Designing an antibody Fv against a bacterial SRPBCC family protein

Target sequence: MATIIRQTTIDVTPAEAWAALEDFGAVHRRLAAGFVATCTLDAPEVRAITFVNGAAARERLVGVDHDARRLAYSVIESGLGFSHHNAAAQVVEQGERTVFVWTTDLLPDDLADAVAGLMDAGLAAIKATLEHQQPAQ

Starting Fv, numbered sequentially along each chain (H: marks heavy-chain residues, L: light-chain residues, and no prefix the target's): VH: EVQLQQSGGELAKPGASVKMSCKSSGYILAHFPTHWAKQAAGAGLEWIGYIDLEEDRIAYNAAFKGKATLAADKSSSTAYMAAAALTSEDSAVYYCARQRNKALAYWGQGTTLTVSS VL: DVLMTQAPLTLPVSLGDQASISCRSSQAVTDSNGKNFLEWYLQKPGQSPALLIYKASLRNSGVPDRFSGSGSGTDFTLKISRVEAEDLGVYYCFQSYYLPQTFGGGTKLEIK

Computed backbone of the complex, before any changes:
């Protein structure tokens, strides 16, 4: 049984971060540009995504709590071989700071390091997308 | 209460250096970028740069590269700007400001630098 | 560098008038998701600048609702529906999208 928790601060309001997170079909544009390459909705609650590394997944929306700014989903198809997967992303406020918290519960345990690395990359992309950092040219 | 308290006014001779401070209270310095701006007498505002301790990043306006140096000390909750090789064109009020939501939400009171002729 | 051009440079008004201040950027400061990285600051006489509007249209905490911002891309406007004496000073627009970040030249709101 593996549980992975990762978080980052984002210099936007909680409402702005939540608006991007809750738009389930727009993850590749609004939330995690540069990590998710494409997203289409196979159903209102199922998104088919490709990652920039070429991998693909289908993810099912499990729950949305607007008051808690929490979205839960599960990977239902991927190349990684999960026997169990559930994840949640939550926008919380800590003082003046907005914090994006991402939790994944998975089996088998030996996928944990690979998934943690992907979540670290995903959080970096989420921060850049929401803060709209422009590199110096 | 969020406050940025800047150091007192400076008189300097041409060619000297100066170091100004911006002491923060009511927040943790490392959690928010600190920006600096210049306003010469009778002129508008000019952005100098920022320091972001959390991201370990300093960015400068190219016009101030080599002129201004930004630093910060977490233990004293103080950001600094140093200016070198001063000329009368460096005479101005210098502001520090704290970023929030990508905007400059809080400002210090300004430090007046006068470079004698 | 992104050039920020404000108009007018000086705006004389009577108390209670509407006021409108223009800011134009030399490059778009709106991202692909429609977010505008354009801020408005007021510098009252003898004071530091203070944030009024961020993201082109969002009022900072404590800013009266007579202030409103609008625009997208390269063209932005600040409006004051009923000018009060405390609104007098110099208004600056600012883009935070590109490095270096840049201010407009300022618009002085004054009593005619």
């Amino acid at each position: 049984m593996a549980t992975i928790i990762r978080q980052t601060t984002i210099d936007v309001t909680p409402a702005e971060a939540w608006a991007a997170l809750e738009d389930f079909g727009a993850v590749h544009r609004r939330l995690a540009a540069g990590f998710v390459a494409t997203c289409t909705l196979d159903a209102p609650e199922v998104r088919a995504i490709t990652f920039v590394n070429g991998a693909a997944a289908r993810e099912r929306l499990v729950g949305v709590d607007h008051d808690a700014r929490r979205l839960a989903y599960s990977v239902i198809e991927s190349g990684l071989g999960f026997s169990h997967h559930n994840a949640a992303a939550q926008v919380v406020e800590q003082g003046e700071r907005t914090v994006f918290v991402w939790t994944t519960d998975l089996l088998p345990d030996d996928l944990a390091d690979a998934v943690a690395g992907l979540m670290d990359a995903g959080l970096a992309a989420i921060k850049a997308t929401l803060e709209h950092q422009q590199p110096a040219q | 209460e969020v406050q940025l308290q800047q150091s007192g006014g400076e008189l300097a001779k041409p060619g000297a250096s100066v170091k100004m401070s911006c002491k923060s209270s009511g927040y943790i310095l490392a959690h928010f970028p600190t920006h600096w701006a210049k306003q010469a007498a009778g002129a508008g505002l000019e952005w100098i740069g920022y320091i972001d301790l959390e991201e370990d990043r300093i960015a400068y306006n190219a016009a101030f590269k080599g002129k201004a140096t930004l630093a910060a000390d977490k233990s004293s909750s103080t950001a600094y700007m140093a200016a070198a090789a001063l000329t009368s064109e460096d005479s101005a009020v210098y502001y520090c400001a704290r970023q929030r939501n990508k905007a400059l939400a809080y400002w210090g009171q300004g430090t007046t630098l006068t470079v004698s002729s | 560098d992104v050039l920020m051009t404000q108009a007018p440079l000086t705006l004389p008004v009577s108390l209670g008038d509407q006021a409108s201040i223009s800011c134009r950027s030399s490059q778009a400061v709106t991202d692909s998701n429609g977010k505008n990285f354009l801020e408005w600051y007021l510098q009252k006489p003898g004071q530091s600048p203070a944030l009024l509007i961020y993201k082109a249209s969002l009022r900072n905490s404590g800013v009266p609702d007579r202030f409103s911002g609008s625009g997208s891309g390269t063209d932005f406007t600040l409006k004051i529906s009923r000018v009060e004496a405390e609104d007098l000073g110099v208004y600056y627009c600012f883009q935070s999208y590109y490095l270096p970040q840049t201010f407009g030249g300022g618009t002085k709101l004054e009593i005619k």

All structures and binding effects here are computed estimates, and only experiments could confirm them.

1. What happens when H:E54R in CDR-H2 is combined with L:Y97F in CDR-L3? Result: The candidate ranks far worse than the starting design, which remains the parent sequence. In the parent, H:Glu54 hydrogen-bonds to Thr9 and forms a salt bridge with Arg97, both on target strands, while L:Tyr97 rests against His132 and Gln134. The candidate has no reliable modelled pose, so its contacts are unknown. Placing a positive charge beside Arg97 is a plausible cause, but the loss of the tyrosine hydroxyl may also matter.

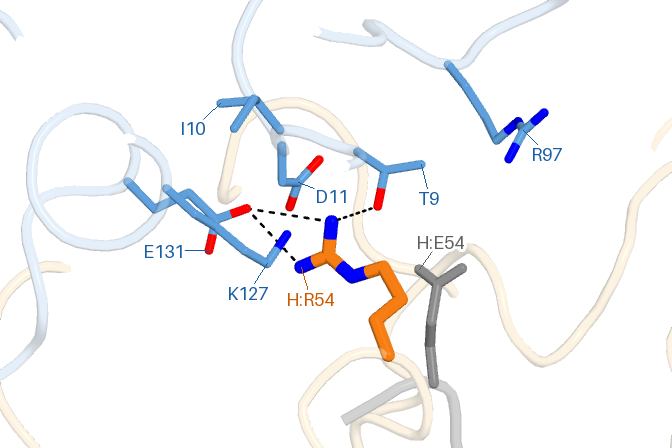
The H:E54R site with target residues including Thr9, Arg97 and Lys127, showing the old side chain in gray, the new one in orange and the target in blue. Throughout, dashed lines are the polar contacts of just the one model drawn; some don't hold up in repeat predictions, and the text doesn't count them.

2. How does the single mutation H:H31Y in CDR-H1 fare? Result: It is predicted to impair binding severely and is dropped. H:His31 both lies against target Arg97 and hydrogen-bonds to it. With tyrosine, the model cannot place the antibody with any certainty. The longer ring may fit poorly here, or hold its polar group too far out to keep the bond.

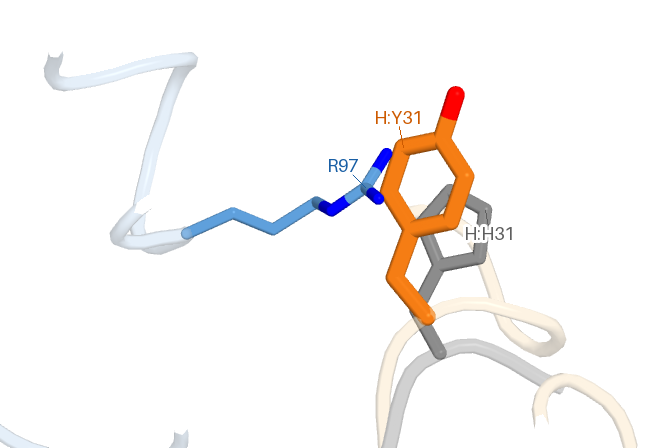
H:H31Y beside target Arg97.

3. What is the effect of H:R98V in CDR-H3? Result: This candidate is a much poorer predicted binder, and the parent sequence stays. H:Arg98 forms a salt bridge with Glu96 in a target loop, which a short, uncharged valine cannot do. No dependable pose emerges, but the size of the drop suggests that this charge pair is an important anchor.

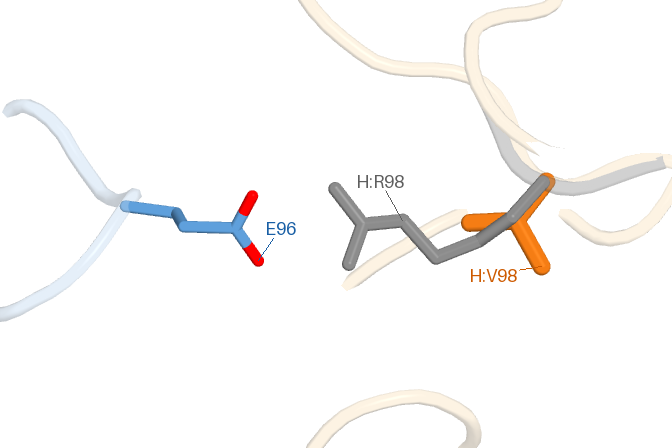
H:R98V overlaid on the parent's pose, with target Glu96.

4. What follows from pairing H:N101Q in CDR-H3 with L:F37R in CDR-L1? Result: The pair scores far below the parent and is discarded. H:Asn101 hydrogen-bonds through its backbone to target Asp11 and also bonds to the backbone of Thr13, while L:Phe37 leans on His132. Glutamine moves the amide farther out, and arginine replaces an aromatic ring with a flexible, charged chain. Either could disturb the fit, and the modelled pose is too uncertain to say how.

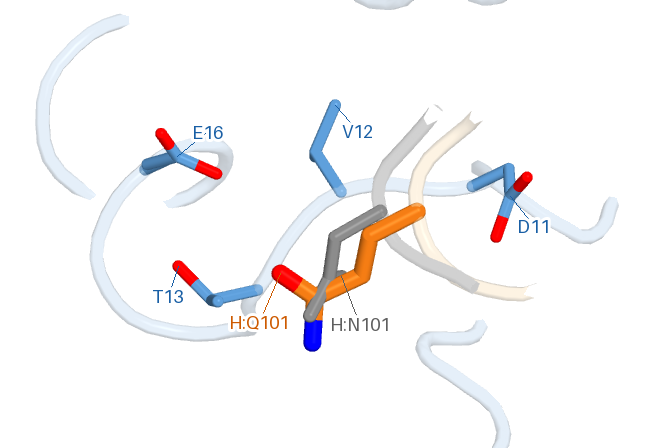
H:N101Q near target Asp11, Val12, Thr13 and Glu16.

5. How does the complex respond to H:H31T in CDR-H1 together with L:K35V in CDR-L1? Result: These mutations are predicted to destabilize it greatly, so neither is kept. Threonine may be unable to reproduce the contacts of H:His31 with target Arg97. L:Lys35 only grazes Glu16, on a target helix, but valine removes a positive charge near that acid. There is no trustworthy pose, and the two effects cannot be separated.

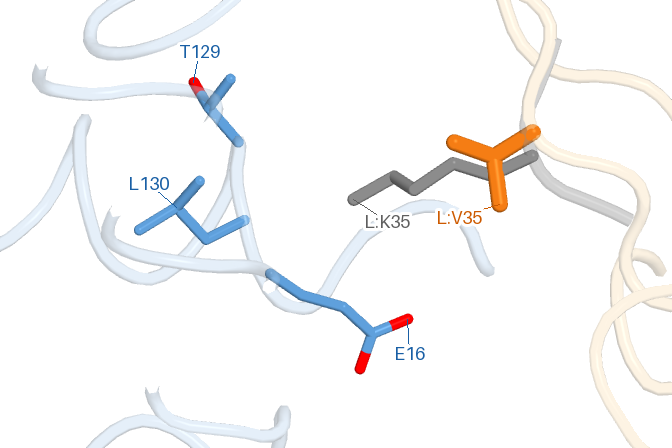
L:K35V near target Glu16, Thr129 and Leu130.

6. What does L:L99F do in CDR-L3? Result: Predicted binding is essentially unchanged, and the parent sequence is retained. L:Leu99 just brushes target Gln134, whereas phenylalanine settles against Ala136 near the end of the target chain. The larger ring is accommodated, but contact with this possibly mobile tail seems to add little.

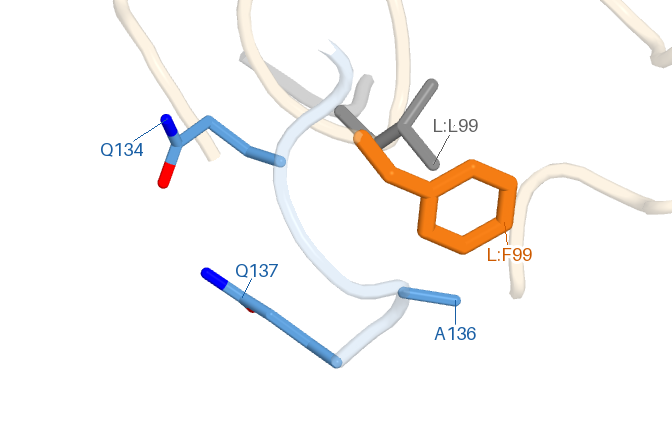
L:L99F with target Gln134, Ala136 and Gln137.

7. How does L:K35F in CDR-L1 compare with the parent? Result: It ranks far worse and is set aside, with no well-defined pose. The faint contact between L:Lys35 and target Glu16 does not explain so large a loss. Lysine may supply longer-range attraction or help CDR-L1 hold its shape. This also suggests that losing the lysine could have contributed in candidate 5.

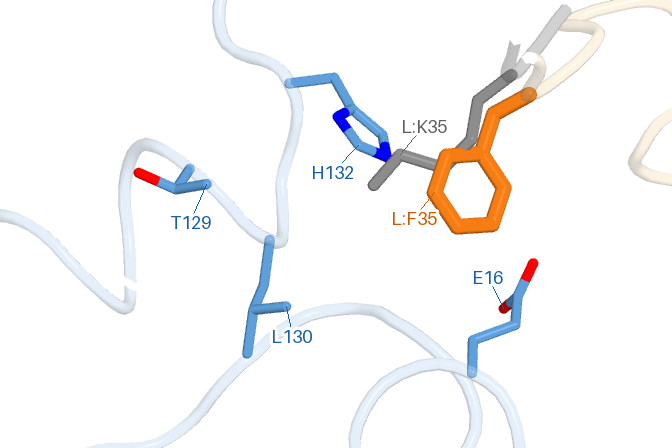
L:K35F near target Glu16, Thr129, Leu130 and His132.

8. What comes of H:K102M in CDR-H3? Result: The mutation is predicted to improve binding, and this candidate becomes the parent sequence. H:Lys102 contributes only a hydrogen bond from its backbone to target Asp11. Methionine keeps that bond and also nestles against Asp11, Glu131 and Gln133. Despite the nearby acids, lysine forms no salt bridge here, so a flexible, neutral side chain probably fills the space without the cost of burying a charge.

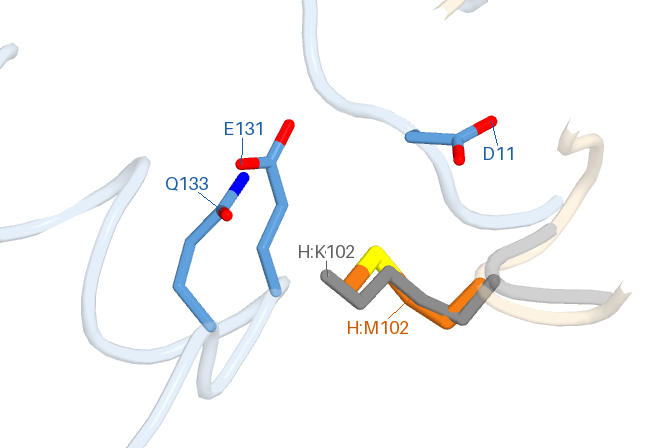
H:K102M among target Asp11, Glu131 and Gln133.

9. What happens with H:Q99V in CDR-H3 and L:L99V in CDR-L3? Result: The candidate is a poorer predicted binder than the new parent and is not carried forward. H:Gln99 hydrogen-bonds to target Asp11, which valine only skims, and neighboring H:Arg100 stops packing against Glu96. The light-chain valine also loses leucine's marginal contact with Gln134. The missing polar bond is the likelier cause, although neither mutation is tested alone.

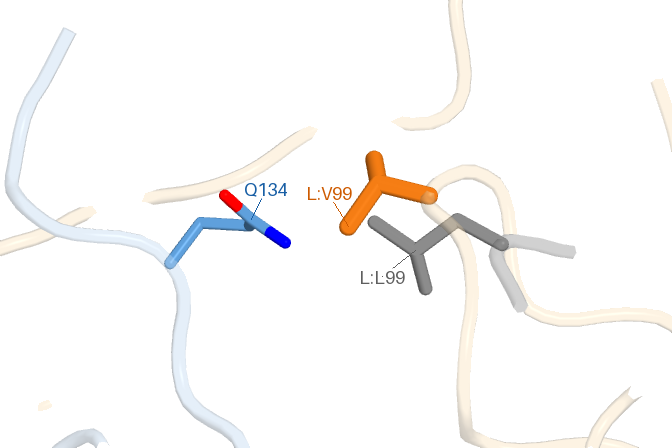
L:L99V beside target Gln134.

10. How do H:N101Y in CDR-H3 and L:K55R in CDR-L2 perform together? Result: They are predicted to stabilize the complex, and both enter the parent sequence. H:Tyr101 preserves asparagine's backbone bond to target Asp11 and lays its side chain against Val12 and Thr13 in the same loop. L:Arg55 keeps lysine's salt bridge with Glu16 and adds close packing against it. Each appears to broaden an existing contact, so the credit belongs to the pair.

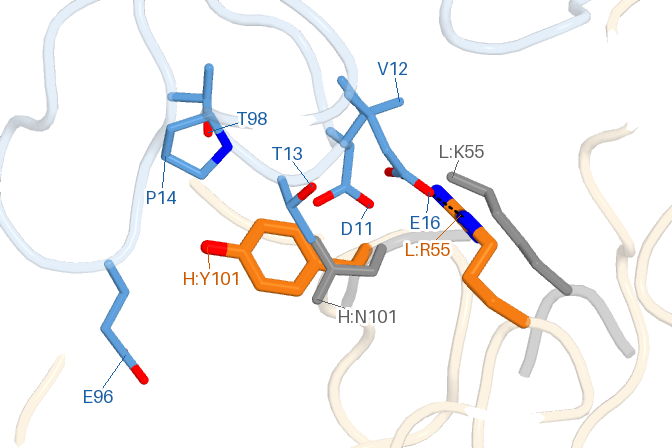
H:N101Y and L:K55R with target residues including Asp11, Val12, Thr13 and Glu16.

11. What is the outcome of H:R57I in CDR-H2 plus H:Y101R in CDR-H3? Result: This candidate scores below the parent, which stands. H:Arg101 retains tyrosine's contacts and adds hydrogen bonds to target Thr98 and the backbone of Val12. However, H:Arg100 loses its bond to the backbone of Glu96, and H:Ile57 gives up arginine's slight touch on Gln133. The contacts do not clearly explain the decline. Adjacent arginines may repel each other, and new hydrogen bonds do not always repay the cost of displacing water.

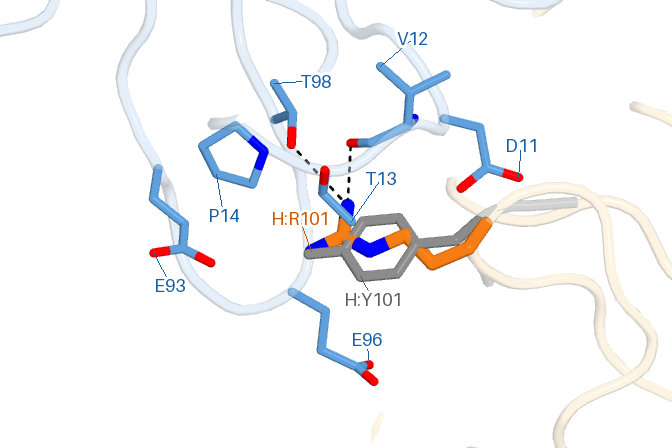
H:Y101R with target residues including Asp11, Val12, Thr13, Glu96 and Thr98.

12. What does L:F37W in CDR-L1 change? Result: The candidate is a better predicted binder and takes over as the parent sequence. Tryptophan packs against target Glu131 and His132, where a helix gives way to a loop, just as phenylalanine does. Elsewhere, H:Met102 gains a backbone-to-backbone bond with Asp11 and L:Lys35 forms a salt bridge with Glu16, while H:Arg100 loses its salt bridge with Glu96. The broader ring probably covers this patch more fully and shifts the antibody into a closer fit.

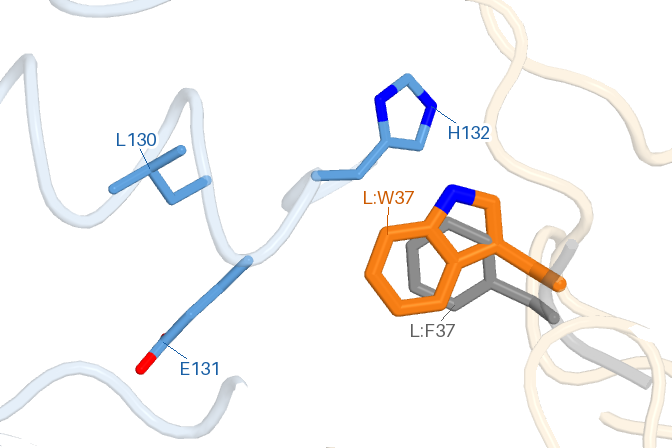
L:F37W beside target Leu130, Glu131 and His132.

13. How does H:R98Q in CDR-H3 fare alongside L:N33F in CDR-L1? Result: The combination is predicted to impair binding sharply and is rejected. H:Gln98 has no lasting contact with the target, so the salt bridge with Glu96 disappears. L:Phe33 still lies against the helical Arg29 and Arg30 but lacks asparagine's hydrogen bonds to Arg29. The H:Tyr106 bond to Glu96 and the L:Lys35 bridge to Glu16 also go. A restored H:Arg100 bridge to Glu96 and H:Glu54 bond to Thr9 evidently do not compensate. The outcome fits candidate 3 in pointing to H:Arg98, though L:N33F may share the blame.

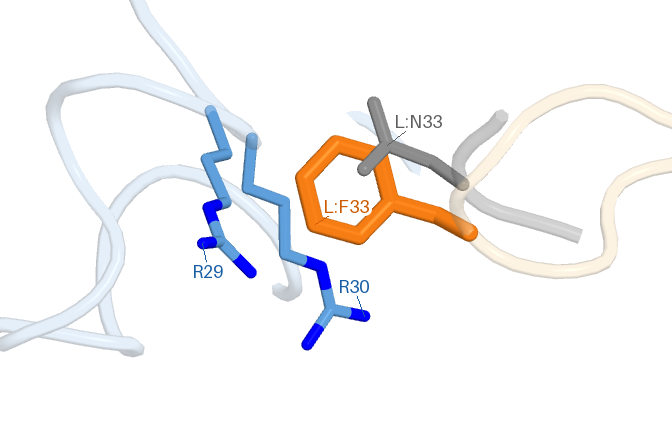
L:N33F against target Arg29 and Arg30.

14. What results from H:H31D in CDR-H1 with L:D31N in CDR-L1? Result: The candidate ranks about level with the parent, which is kept. Like histidine, H:Asp31 packs against target Arg97, now with a salt bridge and a hydrogen bond from its own backbone. L:Asn31 trades aspartate's packing on His132 for a bond to that residue's backbone. L:Trp37 also bonds to that backbone and joins H:Met102 in contacting Gln133, but L:Tyr97 loses its packing on His132. The gains and losses may simply cancel.

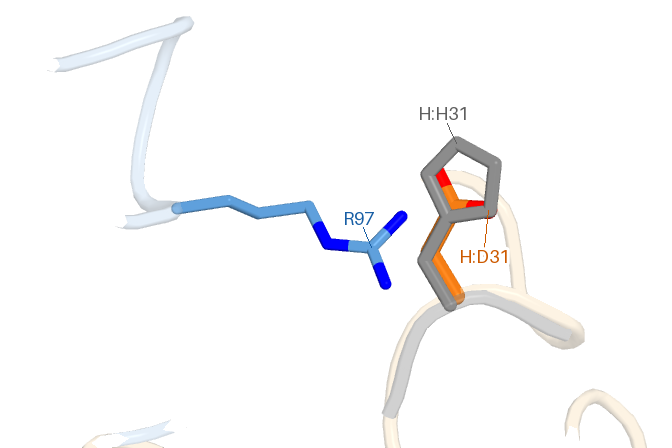
H:H31D beside target Arg97.

The best design overall is candidate 12, which carries H:N101Y, H:K102M, L:F37W and L:K55R. It is a far better predicted binder than the starting design, and its interface is modelled with confidence.

Final sequence: VH: EVQLQQSGGELAKPGASVKMSCKSSGYILAHFPTHWAKQAAGAGLEWIGYIDLEEDRIAYNAAFKGKATLAADKSSSTAYMAAAALTSEDSAVYYCARQRYMALAYWGQGTTLTVSS VL: DVLMTQAPLTLPVSLGDQASISCRSSQAVTDSNGKNWLEWYLQKPGQSPALLIYRASLRNSGVPDRFSGSGSGTDFTLKISRVEAEDLGVYYCFQSYYLPQTFGGGTKLEIK

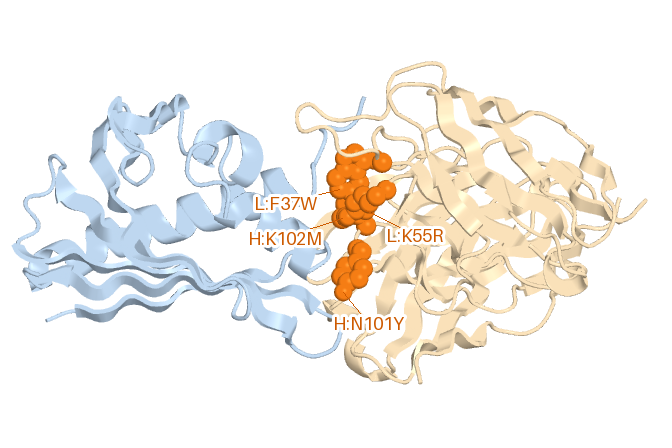
The whole final complex, with the target in pale blue, the antibody in pale orange and side chains that differ from the start as orange spheres.

Against this target, the predictions favor complementary charge at the polar anchors. Glu96 is best met by H:Arg98, supported by H:Arg100 and H:Tyr106. Arg97 pairs with acidic H:Glu54 and packs against H:Phe32 and H:His31, where aspartate also appears tolerated. Glu16 is matched by the positive L:Lys35 and L:Arg55, and Arg29 by the hydrogen-bonding amide of L:Asn33.

Between these anchors, the predictions favor large, neutral side chains. Along the Asp11 to Thr13 loop, H:Tyr101 and H:Met102 add packing while their backbones and H:Gln99 bond to Asp11. Glu131 and His132 suit the broad ring of L:Trp37, with L:Tyr97 also holding His132.

The predictions argue against removing the charge of H:Arg98, or placing tyrosine at H:31 or phenylalanine at L:35. Less certainly, because these mutations come in pairs, they disfavor arginine at H:54, H:101 or L:37 and hydrophobic replacements for H:Gln99 or L:Asn33. Extra bulk at L:99, toward the target's tail, brings no predicted gain.